Client: The target is the SAV-6107-like HEPN domain-containing protein: MDTRKTRTTSRKRSSRGGAVGSLGRAGRAEVHRGRAVAATGPSERFVEAYRAARCAAGALLAPGPRRRGPVDVWHRLAAEVPELGEWATAFGGYSALAAAVEDGLPRTISARMADDFLWAVGRFMDLVDQRLGVLGPAA

The starting nanobody is: EVQLVESGGGLVQPGRSLTLSCAASGFISRFFQTGWYRQAPGKQRELVAAIIGDTTLYADSVKGRFTISRDNAKNSIYLQMNSLRPEDTALYYCAAFDVEAGKTYWGQGTQVTVSS

Predicted starting complex, target first:
Amino acid sequence: MDTRKTRTTSRKRSSRGGAVGSLGRAGRAEVHRGRAVAATGPSERFVEAYRAARCAAGALLAPGPRRRGPVDVWHRLAAEVPELGEWATAFGGYSALAAAVEDGLPRTISARMADDFLWAVGRFMDLVDQRLGVLGPAA
Amino acid sequence: EVQLVESGGGLVQPGRSLTLSCAASGFISRFFQTGWYRQAPGKQRELVAAIIGDTTLYADSVKGRFTISRDNAKNSIYLQMNSLRPEDTALYYCAAFDVEAGKTYWGQGTQVTVSS
């Protein structure tokens, strides 16, 4: 008969679940960052860098109820993590461009713009990683 | 610390043009993104135009009418506003985003009013 004490085992699972969720989104951000680095063209590099940034921002957002309407990750980041609100403003301006490029619309992305954007995303992801460490990641 | 100072706003009739200027107290070339935002009464601040690297972006509502430019030697950015409409009436802000600091520097704003 399993007489395991009810107090010890049930507590730890909740904390680990939250930290694992955030680390999962951070891991997806690193996948997209890797694709941006390996991309053969500037449009692909830009889109993958933008996806990396979105995933990284998502790693800091509370795992809560579904967001309603057109509230995007950047508006949520600014509201929930005000210290990164200026990053949210800077990256949020590219949502329409990223969507157009993903849809195959004819938009010109220069190699310089794509490289500068990827570099800025790398800086943003470093800040996200630091905050995940401050929040006590499972690993 | 960087200071940004806008100028060139005013009252103009629909269909006319204005040029906004923004002078920076430091090297504007070090910013990842520079641009113009605007805020009409009762509305949220919205992006009008931005420069990142050698790429310009425009809000759909101003595309084809407004042109952003940057002169790094003069530490300035400009917004040429043609074919102005009453809907362009707003307080216009210059902004520069510093990736290293993670901070946006904002100007005080310059008022543009488009009215008959």
């Amino acid at each position: 008969m399993d007489t395991r004490k009810t107090r010890t085992t049930s507590r730890k699972r909740s904390s680990r679940g939250g930290a694992v969720g955030s680390l999962g989104r951070a891991g997806r951000a690193e996948v997209h960052r890797g694709r941006a680095v390996a991309a053969t063209g500037p449009s692909e590099r830009f889109v993958e860098a933008y996806r990396a940034a979105r995933c990284a921002a998502g790693a800091l957002l509370a795992p809560g109820p579904r967001r309603r309407g057109p509230v995007d990750v950047w508006h949520r980041l600014a509201a929930e993590v005000p210290e990164l609100g200026e990053w949210a403003t800077a990256f949020g301006g590219y949502s329409a461009l990223a969507a157009a490029v993903e849809d195959g619309l004819p938009r010109t992305i220069s190699a310089r713009m794509a490289d500068d954007f990827l570099w800025a995303v790398g800086r943003f992801m470093d800040l996200v990683d630091q905050r995940l460490g401050v929040l006590g990641p499972a690993a | 610390e960087v200071q940004l100072v806008e100028s060139g706003g005013g009252l103009v009739q629909p269909g006319r043009s204005l040029t906004l200027s923004c002078a920076a107290s430091g090297f504007i070339s070090r910013f990842f993104q520079t641009g113009w935002y605007r805020q009409a009464p009762g509305k949220q601040r919205e992006l009008v135009a931005a420069i990142i690297g050698d790429t310009t972006l425009y809000a759909d509502s101003v595309k084809g009418r407004f042109t952003i430019s940057r002169d790094n030697a003069k530490n300035s950015i400009y917004l040429q506003m043609n074919s102005l409409r009453p809907e362009d009436t707003a307080l216009y802000y210059c902004a520069a985003f510093d990736v290293e600091a993670g901070k946006t520097y904002w100007g005080q704003g310059t008022q543009v009013t488009v009215s008959s």

Consultant: Every structure and outcome here is a computed prediction, untested by experiment.

Client: Numbering sequentially along each chain, the first design changes binder Val99 to Met, Gly102 to His and Thr104 to Lys, all in CDR3. Should I prioritize it?

Consultant: Val99 rests against target Trp87, Trp119, Ala120 and Arg123, Gly102 grazes target Glu86 and Trp87, and Thr104 hydrogen-bonds to that glutamate. Deprioritize it; predicted binding falls sharply. No reliable complex emerges. The longer side chains may crowd the site, but none can be blamed individually.

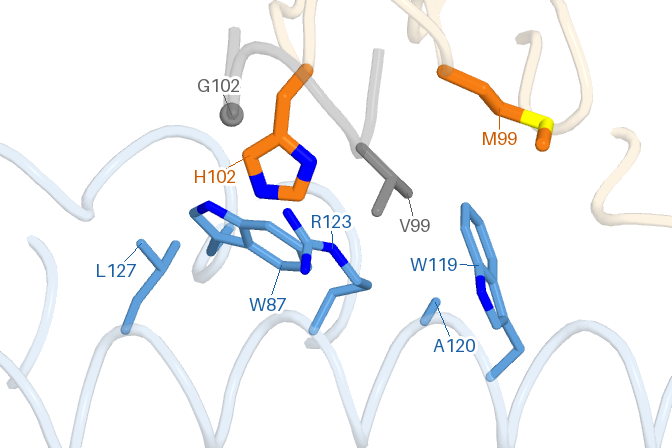
Val99 to Met and Gly102 to His are overlaid on the parent's pose, with old side chains gray, new ones orange, and target residues including Trp87, Trp119 and Arg123 blue. These views use one predicted model apiece and draw its polar contacts as dashes; the discussion ignores those that don't recur across predictions.

Client: Does changing binder Phe32 to Thr, Gly53 to Ile and Phe97 to Trp damage the interface?

Consultant: Phe32 in CDR1 lies against target Phe117 and Ala120, Gly53 in CDR2 skims target Arg112 and Asp116, and Phe97 in CDR3 covers target Glu86, Trp87 and Ala90. Yes, binding is expected to suffer badly. The nanobody has no dependable placement, perhaps because one aromatic contact disappears while another outgrows its space.

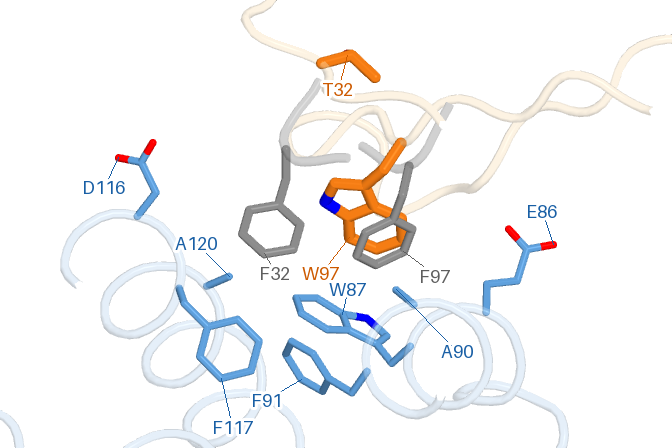
Phe97 to Trp and Phe32 to Thr are overlaid on the parent's pose near target Trp87, Ala90 and Phe117.

Client: Would binder Asp54 to Gln, Phe97 to Tyr and Val99 to Thr mature affinity?

Consultant: Asp54 in CDR2 hydrogen-bonds to target Ser110 and touches Arg112, while the other two share target Trp87. No, predicted affinity erodes severely. There is no trustworthy structure to inspect, though adding hydroxyls to a largely nonpolar patch could be costly.

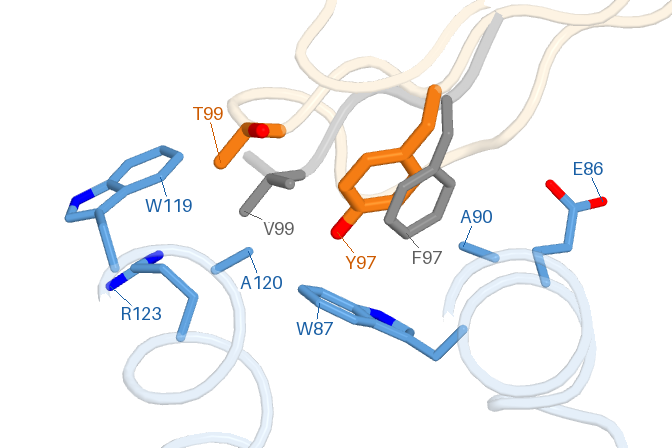
Val99 to Thr and Phe97 to Tyr are overlaid on the parent's pose near target Trp87, Ala90 and Trp119.

Client: Characterise the outcome of binder Ile52 to Val, Asp54 to Asn and Val99 to Asp.

Consultant: Ile52 in CDR2 contacts target Tyr94 and Met113, Asp54 bonds to target Ser110, and Val99 meets the target's Trp87 and Trp119. Predicted binding is greatly impaired, with no convincing bound arrangement. Burying a carboxylate against tryptophans is a plausible cause, even with target Arg123 nearby.

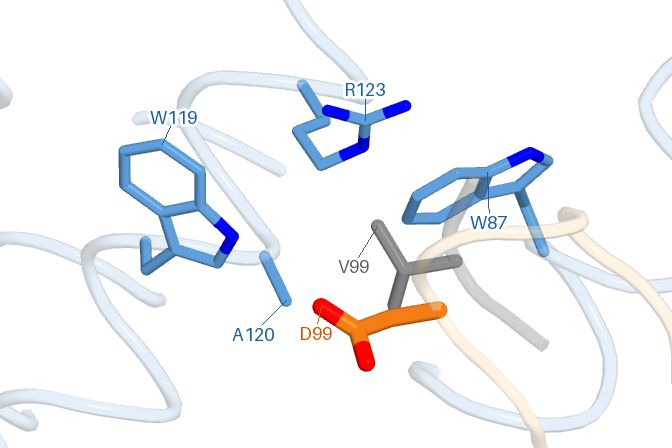
Val99 to Asp is shown with target Trp87, Trp119, Ala120 and Arg123.

Client: So if I change binder Thr55 to Gly alone, does binding go down?

Consultant: Thr55 in CDR2 leans on target Met113. No, predicted binding goes up, and this design becomes the parent. Glycine hardly reaches the methionine, so contacts don't explain the gain. Removing a branched side chain may let the loop settle more comfortably.

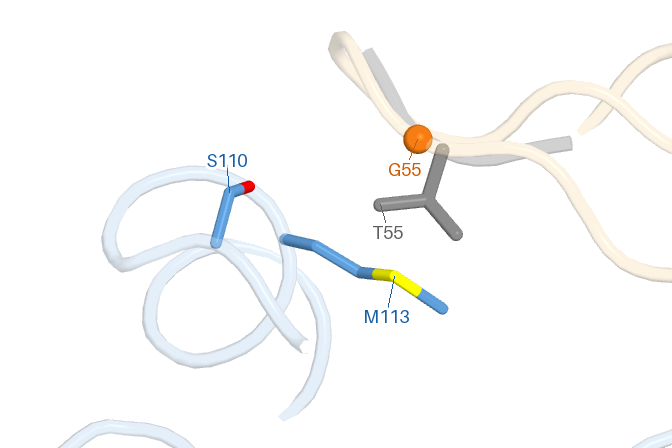
Thr55 to Gly is shown with target Ser110 and Met113.

Client: Should I prioritize adding binder Gln33 to Tyr, Ile52 to Val and Thr104 to Asn?

Consultant: Gln33 in CDR1 hydrogen-bonds to target Tyr94, Ile52 touches that tyrosine, and Thr104's backbone bonds to target Glu86. No, modelled binding falls steeply. Asn104 adds hydrogen bonding to Glu86 and Val52 meets target Tyr94 and Met113, but Tyr33 scarcely engages. Binder Glu100 also loses its salt bridge to target Arg123, and binder Phe32 leaves target Asp116. The new bonds apparently cannot offset the disruption.

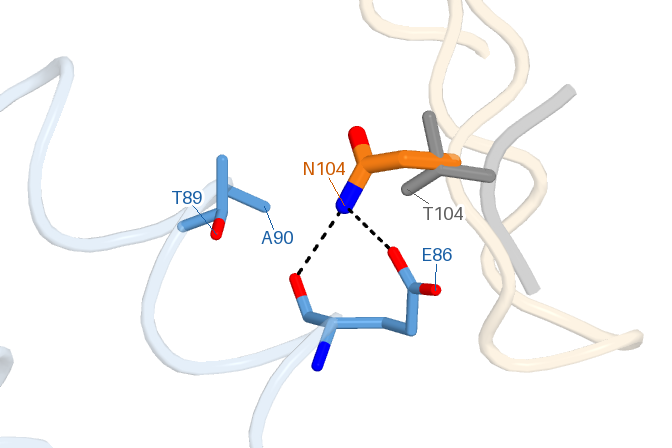
Thr104 to Asn is shown with target Glu86, Thr89 and Ala90.

Client: Can you tell me whether binder Ile52 to Ser, Leu57 to Asn and Thr104 to Phe damage the interface?

Consultant: Ile52 and its CDR2 neighbour Leu57 touch target Tyr94, Leu57 also reaches target Leu97, and Thr104 sits on target Glu86. No, binding is predicted to benefit, making this the parent. Phe104 keeps the backbone bond and spreads across target Glu86, Thr89 and Ala90. Ser52 makes little contact, while binder Asn57 and Gln33 bond to the backbones of target Gly93 and Ala90, respectively. The ring's wider coverage of the helix may help, though its effect isn't isolated.

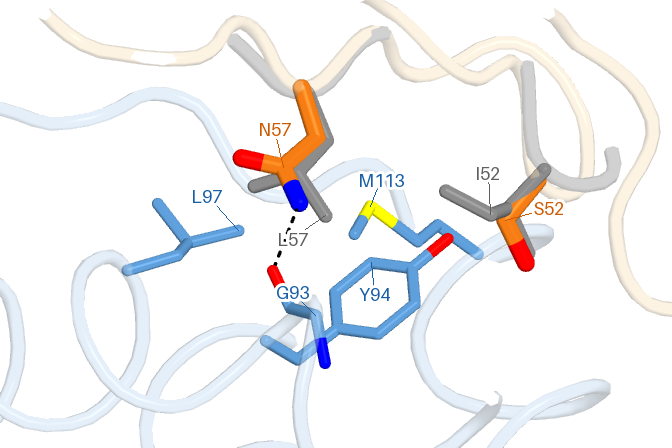
Leu57 to Asn and Ile52 to Ser are shown with target Gly93, Tyr94, Leu97 and Met113.

Client: Would binder Ser52 to Ala, Asp54 to Ile and Phe97 to Leu count as affinity-maturing?

Consultant: Ser52 brushes target Tyr94 and Met113, Asp54 bonds to target Ser110, and Phe97 covers target Glu86, Trp87 and Ala90. No, computed affinity erodes heavily, and the docking becomes uncertain. Isoleucine's side chain cannot hydrogen-bond and leucine lacks a flat aromatic face; either could matter.

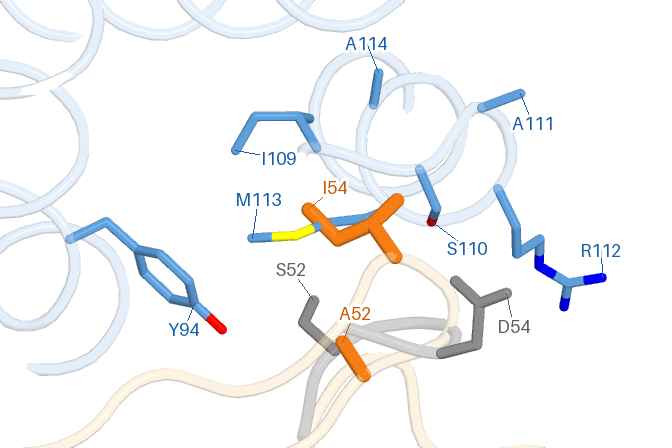
Asp54 to Ile and Ser52 to Ala are overlaid on the parent's pose near target Tyr94, Ser110, Arg112 and Met113.

Client: How would you characterise binder Gln33 to Leu, Asn57 to Leu and Glu100 to Asp?

Consultant: Gln33 and Asn57 bond to the target's backbone at Ala90 and Gly93, and Glu100 in CDR3 pairs with target Arg123. Predicted binding improves, and all three carry forward. Leu33 nestles against target Ala90 and Tyr94, and Leu57 against target Tyr94 and Leu97. That tyrosine also gains contact with binder Phe32 and a hydrogen bond from binder Ser52, while framework Gln44 bonds to target His75. Asp100 loses the salt bridge and only grazes target Trp119. Enclosing the tyrosine plausibly outweighs the lost polar contacts.

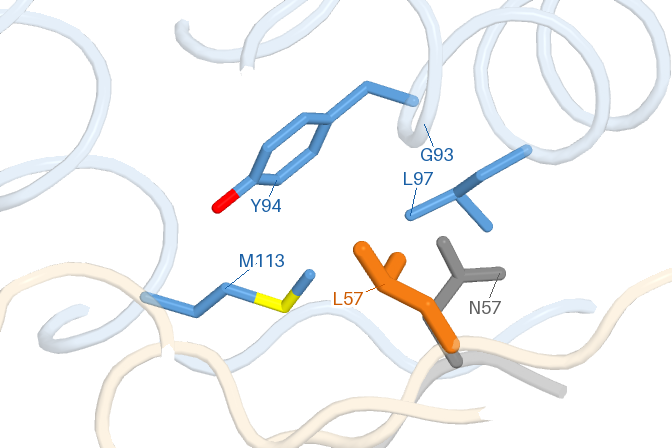
Asn57 to Leu is shown with target Gly93, Tyr94, Leu97 and Met113.

Client: If I introduce binder Gly53 to Trp, Gly55 to Ile and Phe104 to Tyr, does binding go down?

Consultant: The glycines lightly touch target Asp116 and Met113, respectively, and Phe104 spans target Glu86, Thr89 and Ala90. Yes, predicted binding drops. Trp53 meets target Arg112 and Met113 and bonds to Asp116, Ile55 presses on target Met113, and Tyr104 bonds to target Ala90's backbone. However, binder Asp54 loses contact with target Arg112, and binder Gln44 its bond to target His75. Bulk in CDR2 may shift the fit, consistent with the earlier benefit of Gly55.

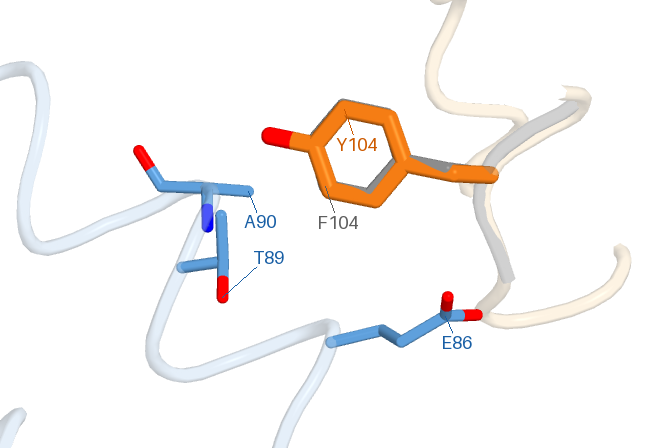
Phe104 to Tyr is shown with target Glu86, Thr89 and Ala90.

Client: Is a design with binder Phe32 to Tyr, Asp54 to Gly and Phe104 to Arg worth prioritizing?

Consultant: Phe32 sits among target Tyr94, Asp116, Phe117 and Ala120, Asp54 engages target Ser110 and Arg112, and Phe104 lies over target Glu86, Thr89 and Ala90. No, expected binding falls a long way, leaving no credible pose. Arginine might seem suited to the glutamate, but disturbing these separate footholds together probably costs too much.

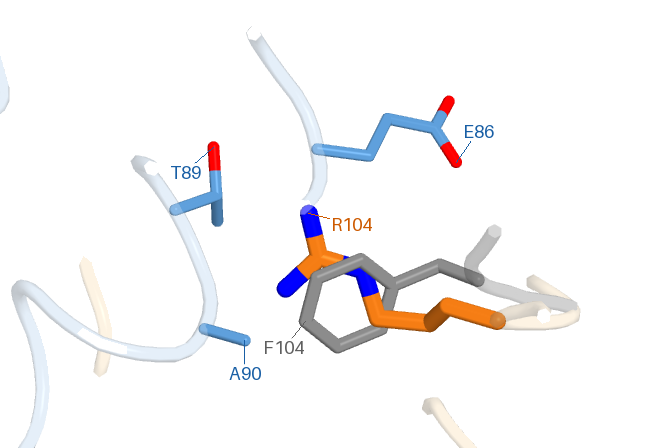
Phe104 to Arg is overlaid on the parent's pose near target Glu86, Thr89 and Ala90.

Client: Do binder Phe32 to Met, Ser52 to Leu and Val99 to Leu harm the interface?

Consultant: Phe32 bridges target Tyr94 and Phe117, Ser52 bonds to that tyrosine, and Val99 contacts target Trp87, Trp119 and Arg123. Yes, modelled binding suffers greatly. Met32 finds no lasting contact. Leu52 reaches target Phe117 but gives up the hydrogen bond, Leu99 meets target Trp87 and Ala120, and the bond to target His75 disappears. Shape seems to matter beyond hydrophobicity.

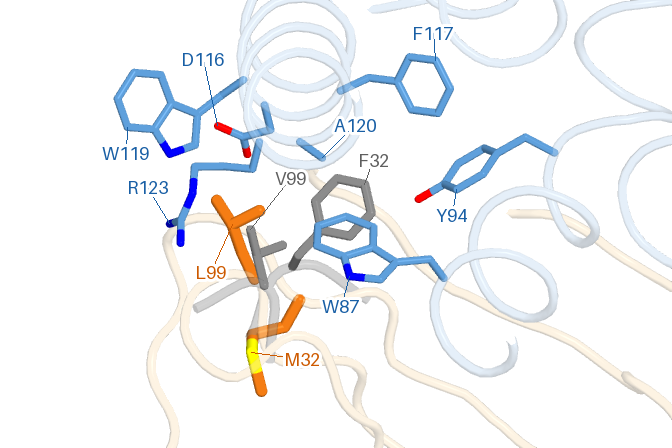
Phe32 to Met and Val99 to Leu are shown with target Trp87, Tyr94, Phe117 and Trp119.

Client: Is binder Leu33 to Asp alone an affinity-maturing replacement?

Consultant: Leu33 rests on target Ala90 and Tyr94. No, predicted affinity erodes sharply. Asp33 hydrogen-bonds to the tyrosine, but the nonpolar packing goes, as does binder Gln44's bond to target His75. Stripping water from a charged group probably costs more than the new bond repays.

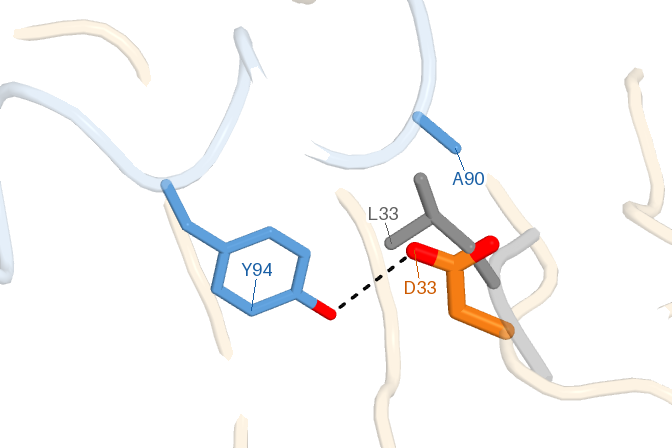
Leu33 to Asp is shown with target Ala90 and Tyr94.

Client: Characterise binder Leu33 to Gln, Gly102 to Ser and Lys103 to Arg.

Consultant: Leu33 contacts target Ala90 and Tyr94, while Gly102 and Lys103 in CDR3 skim target Glu86. Predicted binding is essentially unchanged, so the parent stays. Gln33 bonds to target Ala90's backbone, Ser102 bonds to target Trp87, and Arg103 remains peripheral. Binder Phe32 also reaches target Phe91. A neutral amide appears more acceptable at position 33 than a charge, although Ser102 could be compensating.

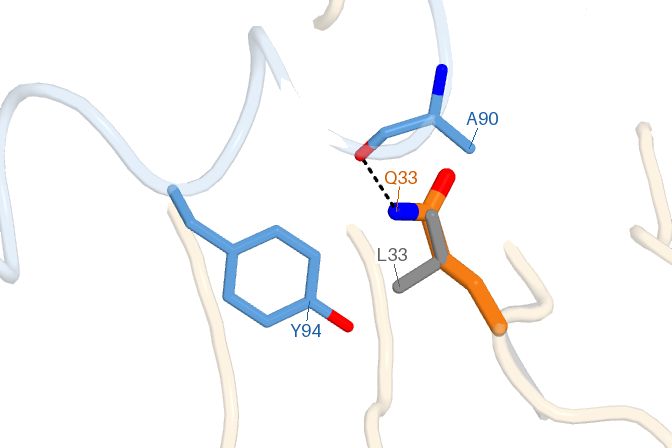
Leu33 to Gln is shown with target Ala90 and Tyr94.

Client: So with only binder Lys103 to Arg, does binding go down?

Consultant: Lys103 has just a glancing contact with target Glu86. No, computed binding holds about steady, and the parent is kept. Arginine is similarly detached, which probably explains the indifference. Elsewhere, binder Trp106 bonds to target Glu86, while binder Arg70 approaches the like-charged target Arg112.

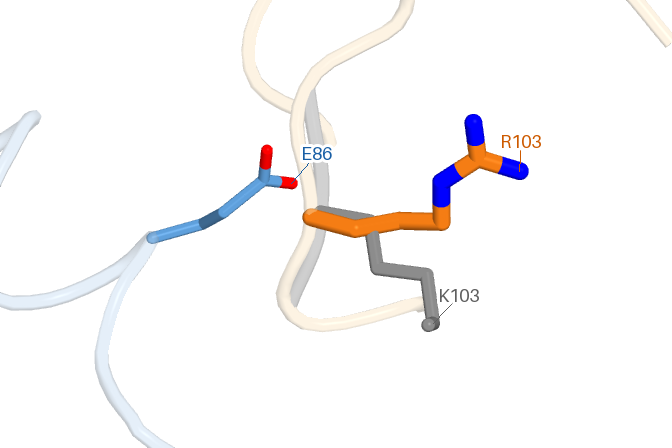
Lys103 to Arg is shown with target Glu86.

Client: Should I prioritize binder Leu33 to Gln, Leu57 to Ser and Phe104 to Leu?

Consultant: Both leucines flank target Tyr94, Leu57 also meets target Leu97, and Phe104 covers target Glu86, Thr89 and Ala90. No, predicted binding falls far below the parent's. Gln33 retains packing and bonds to target Ala90's backbone, but Ser57 hardly reaches the helix and Leu104 misses that alanine. Binder Asp54 also releases target Ser110 and Arg112. Since Gln33 is tolerated in other designs, reduced coverage at 57 and 104 is the likelier cause.

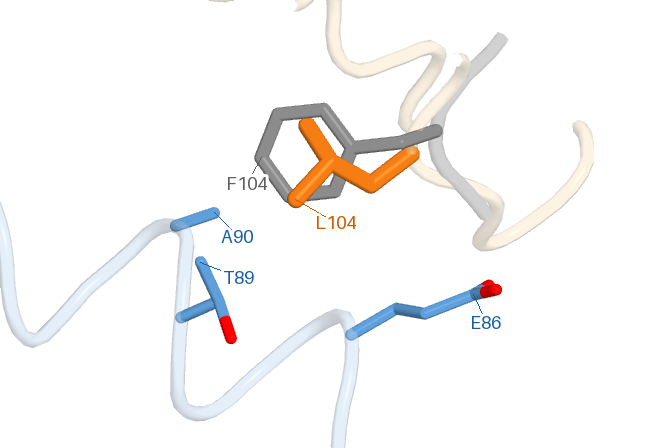
Phe104 to Leu is shown with target Glu86, Thr89 and Ala90.

Client: Which design comes out best overall?

Consultant: It carries Gln33 to Leu, Ile52 to Ser, Thr55 to Gly, Glu100 to Asp and Thr104 to Phe, with Leu57 restored. Its interface is confidently modelled, and its predicted binding is far better than the starting nanobody's. Its sequence is: EVQLVESGGGLVQPGRSLTLSCAASGFISRFFLTGWYRQAPGKQRELVAAISGDGTLYADSVKGRFTISRDNAKNSIYLQMNSLRPEDTALYYCAAFDVDAGKFYWGQGTQVTVSS

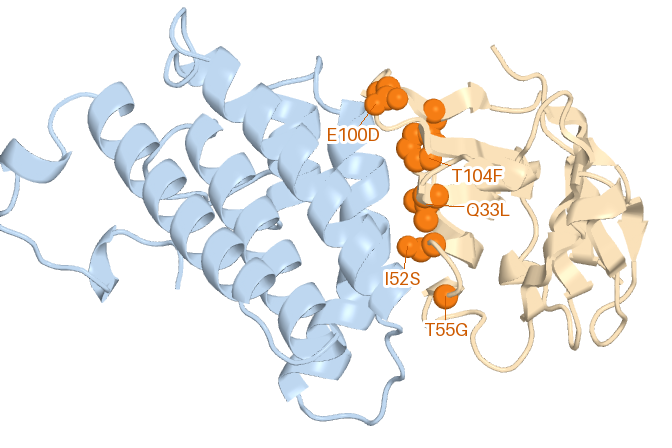
The whole final complex shows the target in pale blue and the binder in pale orange, with side chains that differ from the start as orange spheres.

Client: What does this target want from a binder?

Consultant: The predictions favor close-fitting, mostly nonpolar coverage of its helices. Surround target Tyr94 with binder Phe32, Leu33 and Leu57, plus a small hydrogen-bonding Ser52. Keep binder Phe97 and compact Val99 against target Trp87, and binder Phe104 across target Glu86, Thr89 and Ala90. In CDR2, they favor glycine at 55 and retaining Asp54 beside target Ser110. Binder position 103 accepts lysine or arginine, and the salt bridge to target Arg123 appears dispensable.

They disfavor aspartate at binder position 33, bulk at 53 and 55, and designs replacing Phe32, Phe97 or Val99. Only the replacements at 33, 55 and 103 appear singly, so the other preferences are inferred from combinations. Extra hydrogen bonds are no guarantee of better predicted binding when existing contacts are lost.